The target is the HTH-type transcriptional repressor YtrA from Eubacteriales.

Target sequence: MFTIDFTSRVPIYEQICNNIIKLASAGVFKSGDRLPPVRTVAQEIGVNPNTVAKAYRVLETEGYIYSTVGRGTFLTDKLTKNAAFQEMALKTFRDAVKNAELYSVPREQLIKIINSVYEGGREND

Starting minibinder sequence: GLTPGQRRGIRRAQRRIRRRILRVYAEFARTGDAARYERDFRAALVDLRPAIERLVLPRQDYLIVDILLNFFLRSQRLVGRLYRAAHQ

Here is the predicted structure of the unmutated complex.
Amino acid sequence: MFTIDFTSRVPIYEQICNNIIKLASAGVFKSGDRLPPVRTVAQEIGVNPNTVAKAYRVLETEGYIYSTVGRGTFLTDKLTKNAAFQEMALKTFRDAVKNAELYSVPREQLIKIINSVYEGGREND
Amino acid sequence: GLTPGQRRGIRRAQRRIRRRILRVYAEFARTGDAARYERDFRAALVDLRPAIERLVLPRQDYLIVDILLNFFLRSQRLVGRLYRAAHQ
Repeated sequence: MFTIDFTSRVPIYEQICNNIIKLASAGVFKSGDRLPPVRTVAQEIGVNPNTVAKAYRVLETEGYIYSTVGRGTFLTDKLTKNAAFQEMALKTFRDAVKNAELYSVPREQLIKIINSVYEGGREND
Repeated sequence: GLTPGQRRGIRRAQRRIRRRILRVYAEFARTGDAARYERDFRAALVDLRPAIERLVLPRQDYLIVDILLNFFLRSQRLVGRLYRAAHQ
């Protein structure tokens, strides 16, 4: 569960980043959404505003948000379009591979299917 | 600026989703399935967003993230209190 855990070895600013990334990737936040002011988040979490400010700087360096003077901080489309759909697709694919492994489907056959799909063909059964 | 009508509608939507989150937590407390808890909690938050969107005006779109993030953080604190109370 991704919450702020004051006993975790993960730095608090990184936990804040991870929560914002998860909410955007899950489709709760959308591209162009305006993030709350740093002090608002700090008050709600009970942490130093500098910790939240660091989290926002990290998100901005990674291209997940951008800031404008006098207008605020906004989510880019890096997380909200492709990452969420890609994460869902990868999870579905991983579950399918685990099922194939359960029935002893050879790895090489799975690789052949992957290559066939990417080369523009589909193989039914 | 939210109107009193907007605030009432938002609170109603939040109460509905919070009840769902409490059921999600109760299932986690029974099963210990953290991955399911995370998925179901997120799904509840995803369902809250359109309810908020219908209530705010287009020029108030800056409030959507504020309301959702605040709701998420308050819900996490609530679950944390319940967990600590059960393990004192």

Every structure and binding outcome here comes from computation, not from experiment.

## Trial 1

What happens to predicted affinity when Leu45Asp and Arg49Met enter the starting binder, which serves as the template until a variant beats it?

It falls sharply. In the template, Leu45 rests on target Val28, while Arg49 hydrogen-bonds to that valine's backbone and forms a salt bridge with target Asp33. The variant has no reliable modelled pose, but aspartate likely suits the greasy valine poorly, and methionine cannot replace arginine's polar bonds.

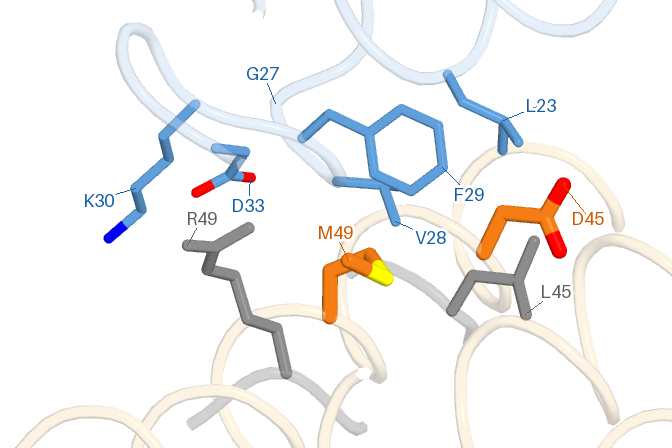
Leu45Asp and Arg49Met are overlaid on the template's pose, old side chains gray and new ones orange, with target residues including Val28, Lys30 and Asp33 in blue. Dashes in these pictures mark polar contacts in a single prediction; the text counts only contacts that most of the models share.

## Trial 2

Is Val65Gly with Phe72Tyr a neutral change as far as binding goes?

Yes, it is predicted to be about neutral, so the template stays. Binder Val65 lies against target Phe29, Asp33, Arg34 and Pro36, a loop that glycine only grazes. Binder Tyr72 adds hydrogen bonds to target Thr3 and Asn19, and in a shifted pose binder Tyr62 and Asp66 make backbone hydrogen bonds with target Arg34. Gains and losses may cancel.

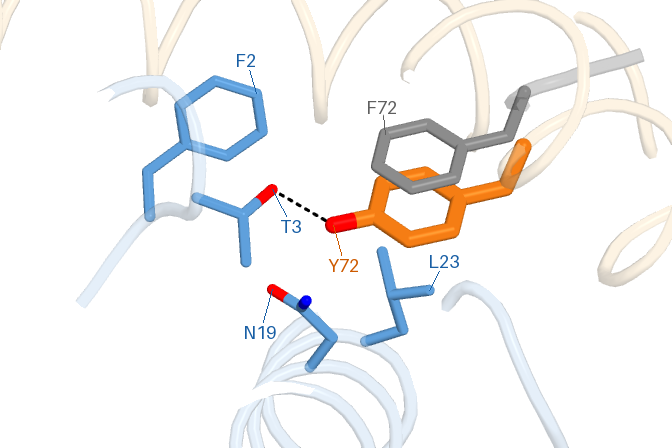
Phe72Tyr is shown with target Phe2, Thr3, Asn19 and Leu23.

## Trial 3

Would a variant with Arg49Trp and Val65Leu be a stronger or a weaker candidate?

Much weaker, the prediction suggests, and it cannot be placed on the target with confidence. Tryptophan has no charge to offer target Asp33, and the longer leucine may crowd the loop around target Phe29. Either swap could be responsible.

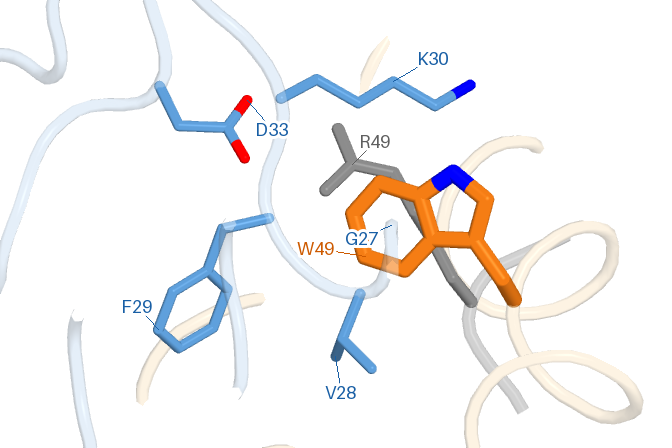
Arg49Trp is overlaid on the template's pose near target Val28, Lys30 and Asp33.

## Trial 4

Do Glu53Asn and Arg77Val together improve or worsen binding?

They greatly worsen predicted binding. The template's Glu53 forms a salt bridge with target Lys30, and its Arg77 engages both the charge and the backbone of target Glu44. No dependable pose emerges, but uncharged replacements cannot keep either salt bridge, which may explain the drop.

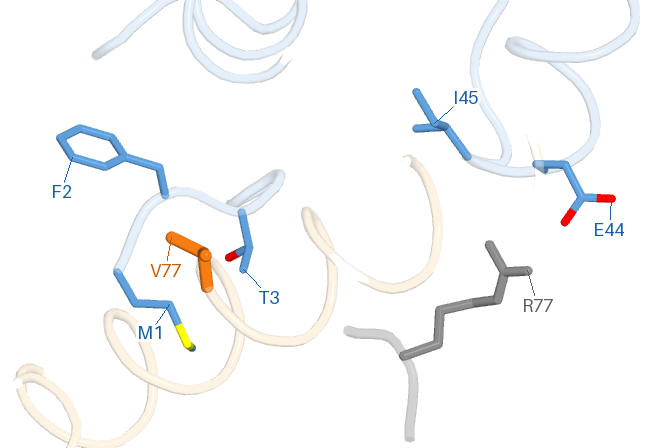
Arg77Val is overlaid on the template's pose near target Glu44 and Ile45.

## Trial 5

Which better describes the variant with Leu45Phe and Val46Arg: a stronger binder than the template, or a weaker one?

A weaker one, as computed. Binder Leu45 and Val46 both press against target Val28. The new arrangement is uncertain, though a bulky ring and a long charged chain plausibly fit this small hydrophobic spot less well.

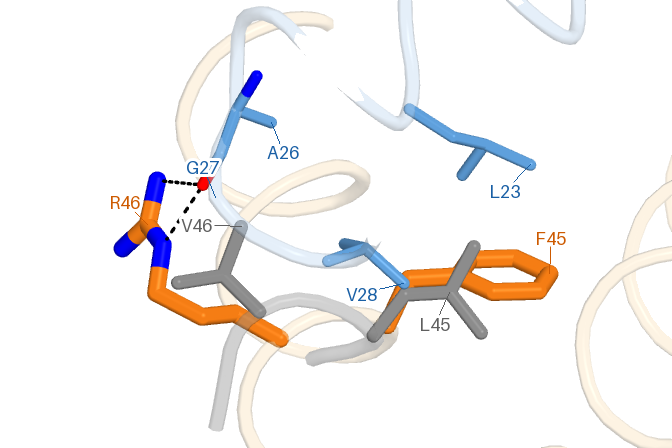
Leu45Phe and Val46Arg are shown with target Leu23, Ala26, Gly27 and Val28.

## Trial 6

Should we expect Tyr62Lys and Phe72Trp to leave binding intact, or change it?

Expect a change for the worse. In the template, Tyr62 leans on target Arg34 and Phe72 sits against target Asn19 and Leu23. Lysine could repel the arginine, and tryptophan could be too large for its site, but there is no trustworthy pose to check either idea.

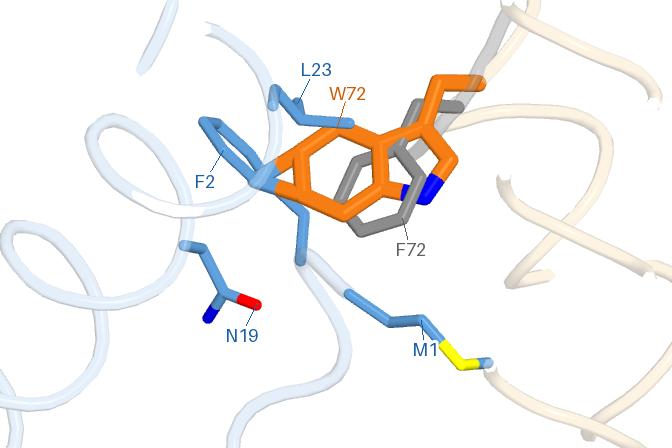
Phe72Trp is shown with target Met1, Phe2, Asn19 and Leu23.

## Trial 7

What happens to affinity when Arg49Asp and Asp66Thr are introduced?

Predicted affinity falls steeply, and the binder's placement becomes unclear. Binder Asp66 only brushes target Pro36 and Thr40, so suspicion falls more on position 49, where a negative charge would face target Asp33 and could turn attraction into repulsion.

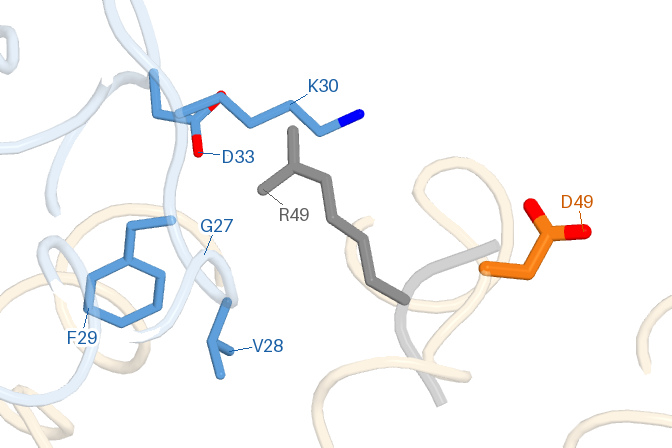
Arg49Asp is overlaid on the template's pose near target Val28, Lys30 and Asp33.

## Trial 8

Is the pairing of Val65Ala and Phe72Tyr neutral for binding?

Yes, modelled binding is about the same, and neither swap is carried forward. Binder Ala65 keeps valine's contacts with target Phe29 and Asp33 but gives up Arg34 and Pro36. Binder Tyr72 preserves the ring's packing and adds a hydrogen bond to target Asn19, with no clear net benefit for the pair.

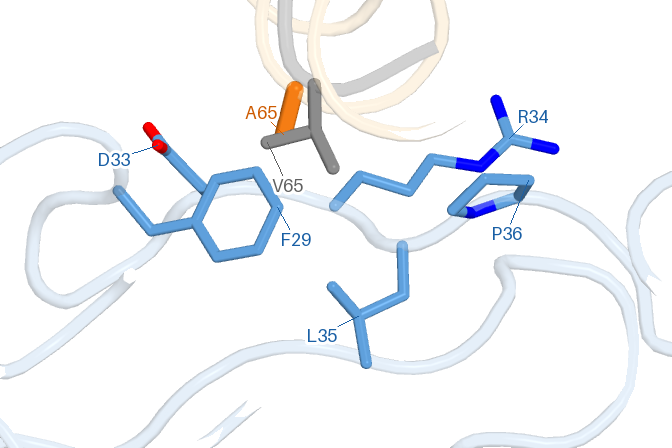
Val65Ala is shown with target Phe29, Asp33, Arg34 and Pro36.

## Trial 9

Would Arg49Val with Tyr62Arg make a stronger or a weaker candidate?

A far weaker one by prediction, with no convincing docked structure. Valine cannot reproduce binder Arg49's bonds to target Val28 and Asp33, and binder Arg62 would bring a like charge toward target Arg34. Both may contribute.

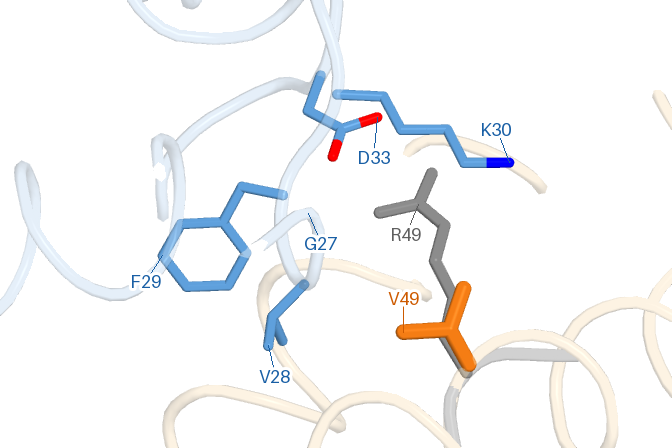
Arg49Val is overlaid on the template's pose near target Val28, Lys30 and Asp33.

## Trial 10

Can you tell whether Glu38Tyr with Leu69Val improves or worsens binding?

It worsens computed binding by a wide margin. The template's Glu38 touches target Phe2, and its Leu69 nestles against target Phe29 and Pro36. The variant's pose is unresolved. Valine may be too short for that hydrophobic patch, though the new tyrosine could also be at fault.

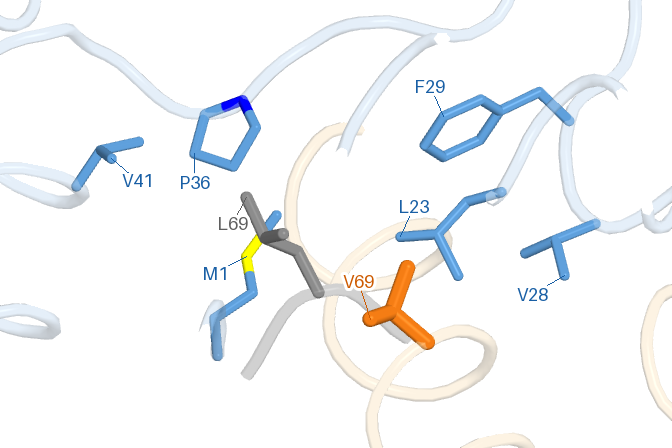
Leu69Val is shown with target Leu23, Phe29, Pro36 and Val41.

## Trial 11

Is the variant with Phe72Tyr and Leu73Ile a stronger binder than the template, or a weaker one?

A stronger one, as predicted, and it becomes the template. Binder Tyr72 keeps phenylalanine's packing against target Asn19 and Leu23 and adds a hydrogen bond to Asn19. Binder Ile73 retains leucine's contact with target Ile45 but leaves target Glu44, against which binder Asn70 now packs.

Tyrosine brings no net gain in trials 2 and 8, hinting that isoleucine or the combination matters. Those trials also change position 65, however, so the credit stays open.

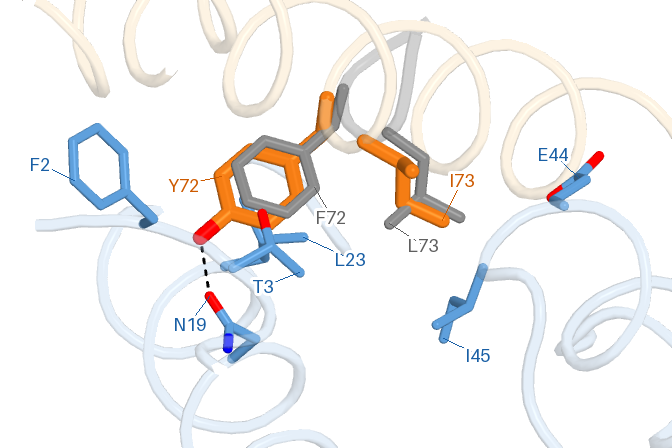
Phe72Tyr and Leu73Ile are shown with target Asn19, Leu23, Glu44 and Ile45.

## Trial 12

Should we expect Arg42Leu and Leu69Phe to leave binding intact, or change it?

Expect a large change for the better, and both swaps join the template. Before the swap, binder Leu69 touches target Phe29 and Val41; phenylalanine keeps these and extends to Pro36, Glu44 and Ile45. Binder Leu42 keeps arginine's contact with target Ala26 and adds target Lys22, which binder Glu38 also reaches, while binder Asp66 eases off target Pro36.

Fuller coverage of a mostly hydrophobic patch would fit both this gain and the loss with the smaller valine in trial 10, though neither swap is tested alone.

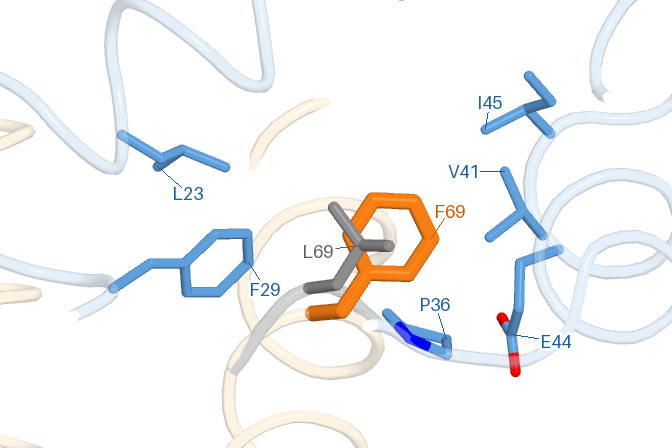
Leu69Phe is shown with target Phe29, Pro36, Val41, Glu44 and Ile45.

## Trial 13

What happens to affinity when the binder takes on Val65Ala and Asp66Ser?

Predicted affinity rises, and both swaps are carried forward. Binder Ala65 stays on target Phe29 and Asp33 but releases Pro36, and binder Ser66 settles against that proline, which aspartate only skims. Elsewhere, binder Tyr37 and Tyr72 gain packing with target Phe2 and Asn19 respectively, binder Arg77 bonds to the backbone of target Ile45, and binder Phe69 loses target Glu44.

Smaller side chains may let the helix seat more snugly. Val65Ala belongs to a neutral pair in trial 8, so the gain may depend on serine or on the changed template.

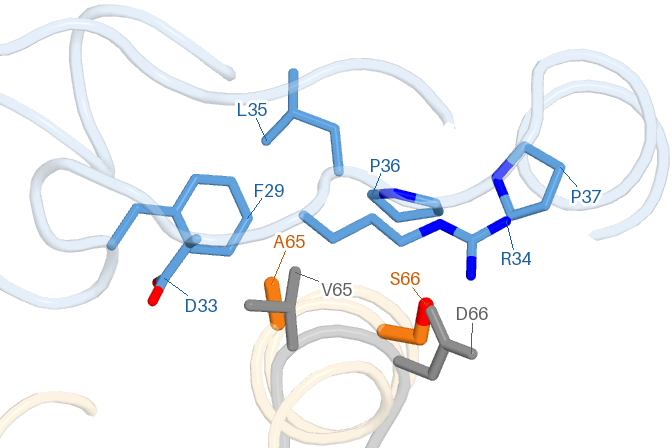
Val65Ala and Asp66Ser are shown with target Phe29, Asp33, Arg34 and Pro36.

## Trial 14

Is Gln76Leu with Tyr83Glu a neutral change for binding?

Yes, roughly neutral in the prediction, so the template stands. Binder Leu76 trades glutamine's packing and backbone hydrogen bond with target Phe2 for contact with target Thr3. Binder Glu83 loses tyrosine's hold on target Met1 and Phe2. These contacts at the tip of the target chain seem to count for little, perhaps because it is flexible.

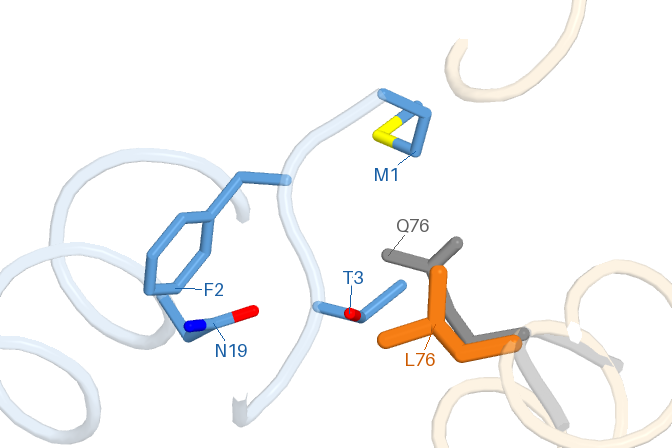
Gln76Leu is shown with target Met1, Phe2 and Thr3.

## Trial 15

Would Tyr37Phe and Tyr62His give a stronger or a weaker candidate?

Neither; it is modelled as about equivalent, and the template is kept. Binder Phe37 still meets target Phe2, and binder His62 still meets target Arg34. Each swap preserves a flat ring, which suggests that the tyrosine hydroxyls are dispensable.

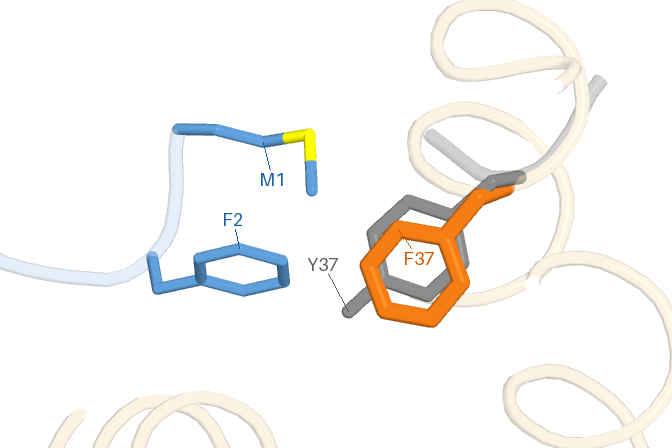
Tyr37Phe is shown with target Met1 and Phe2.

## Trial 16

Does Arg49Val combined with Tyr83Glu improve or worsen binding?

It severely worsens predicted binding. Binder Val49 touches target Val28, but arginine's hydrogen bond to that backbone, its packing on target Lys30 and its salt bridge to target Asp33 are gone. Binder Glu83 and Tyr37 lose the start of the target chain, and binder Val46 loses target Val28. New contacts, including a salt bridge from binder Glu53 to target Lys30, do not compensate. Since Tyr83Glu is tolerated in trial 14, Arg49Val is the likely cause.

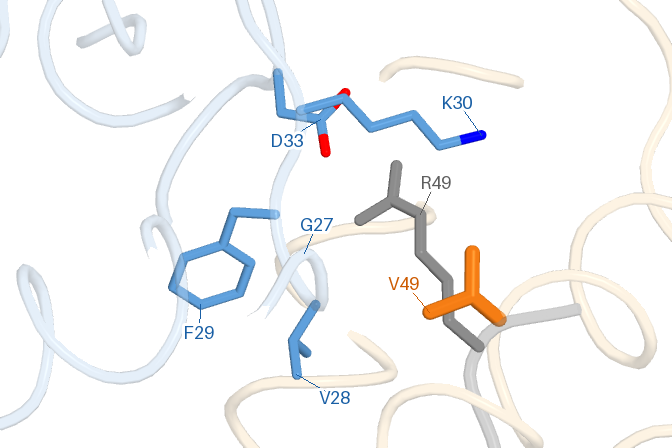
Arg49Val is shown with target Val28, Lys30 and Asp33.

## Trial 17

Which better describes the variant with Arg49Trp and Gln76Leu: stronger than the template, or weaker?

Far weaker, as computed, and without a credible pose. Giving up binder Gln76's hydrogen bond to target Phe2 is tolerated in trial 14, so the evidence again points to binder Arg49. Bulk apparently cannot stand in for its charge and hydrogen bonding.

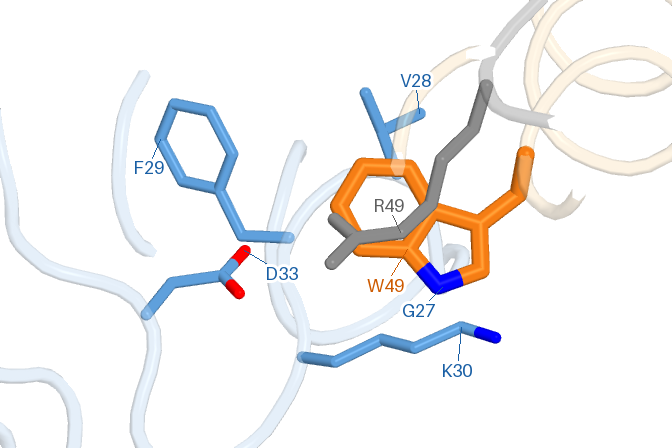
Arg49Trp is overlaid on the template's pose near target Val28, Lys30 and Asp33.

## What the target wants

The best design by prediction comes from trial 13 and ranks far above the start. It carries Arg42Leu, Val65Ala, Asp66Ser, Leu69Phe, Phe72Tyr and Leu73Ile, and its interface is modelled with confidence.

Final sequence: GLTPGQRRGIRRAQRRIRRRILRVYAEFARTGDAARYERDFLAALVDLRPAIERLVLPRQDYLIASILFNFYIRSQRLVGRLYRAAHQ

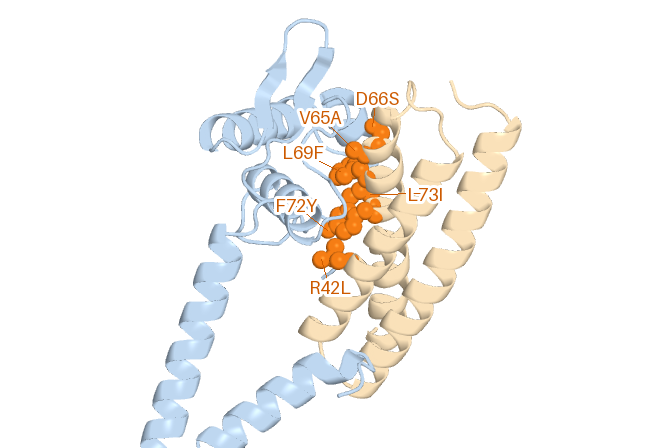
The final complex is shown with the target pale blue, the binder pale orange and the side chains that differ from the start as orange spheres.

On the binder's second helix, the predictions favor arginine at 49, bonded to the target's Val28 backbone and Asp33. Although it sits near the like charge of target Lys30, every variant replacing it fares far worse. They also favor aliphatic side chains nearby: Leu42 against target Lys22 and Ala26, and Leu45 and Val46 against target Val28.

On the third helix, they favor a large hydrophobic Phe69 across target Phe29, Pro36, Val41 and Ile45, with the binder's small Ala65 and Ser66 beside it. Binder Tyr72 offers a ring to target Leu23 and a hydroxyl to target Asn19, while binder Ile73 and Arg77 give packing and backbone hydrogen bonds around target Glu44 and Ile45. Binder positions 37 and 62 accept other rings, and 76 and 83 appear forgiving.

Because the swaps come in pairs, these preferences are inferences. With that caution, the predictions argue against removing the binder's Arg49, shrinking position 69, neutralizing Glu53 and Arg77 together, adding charge or bulk at 45 and 46, placing a positive charge at 62, or enlarging 72 to tryptophan.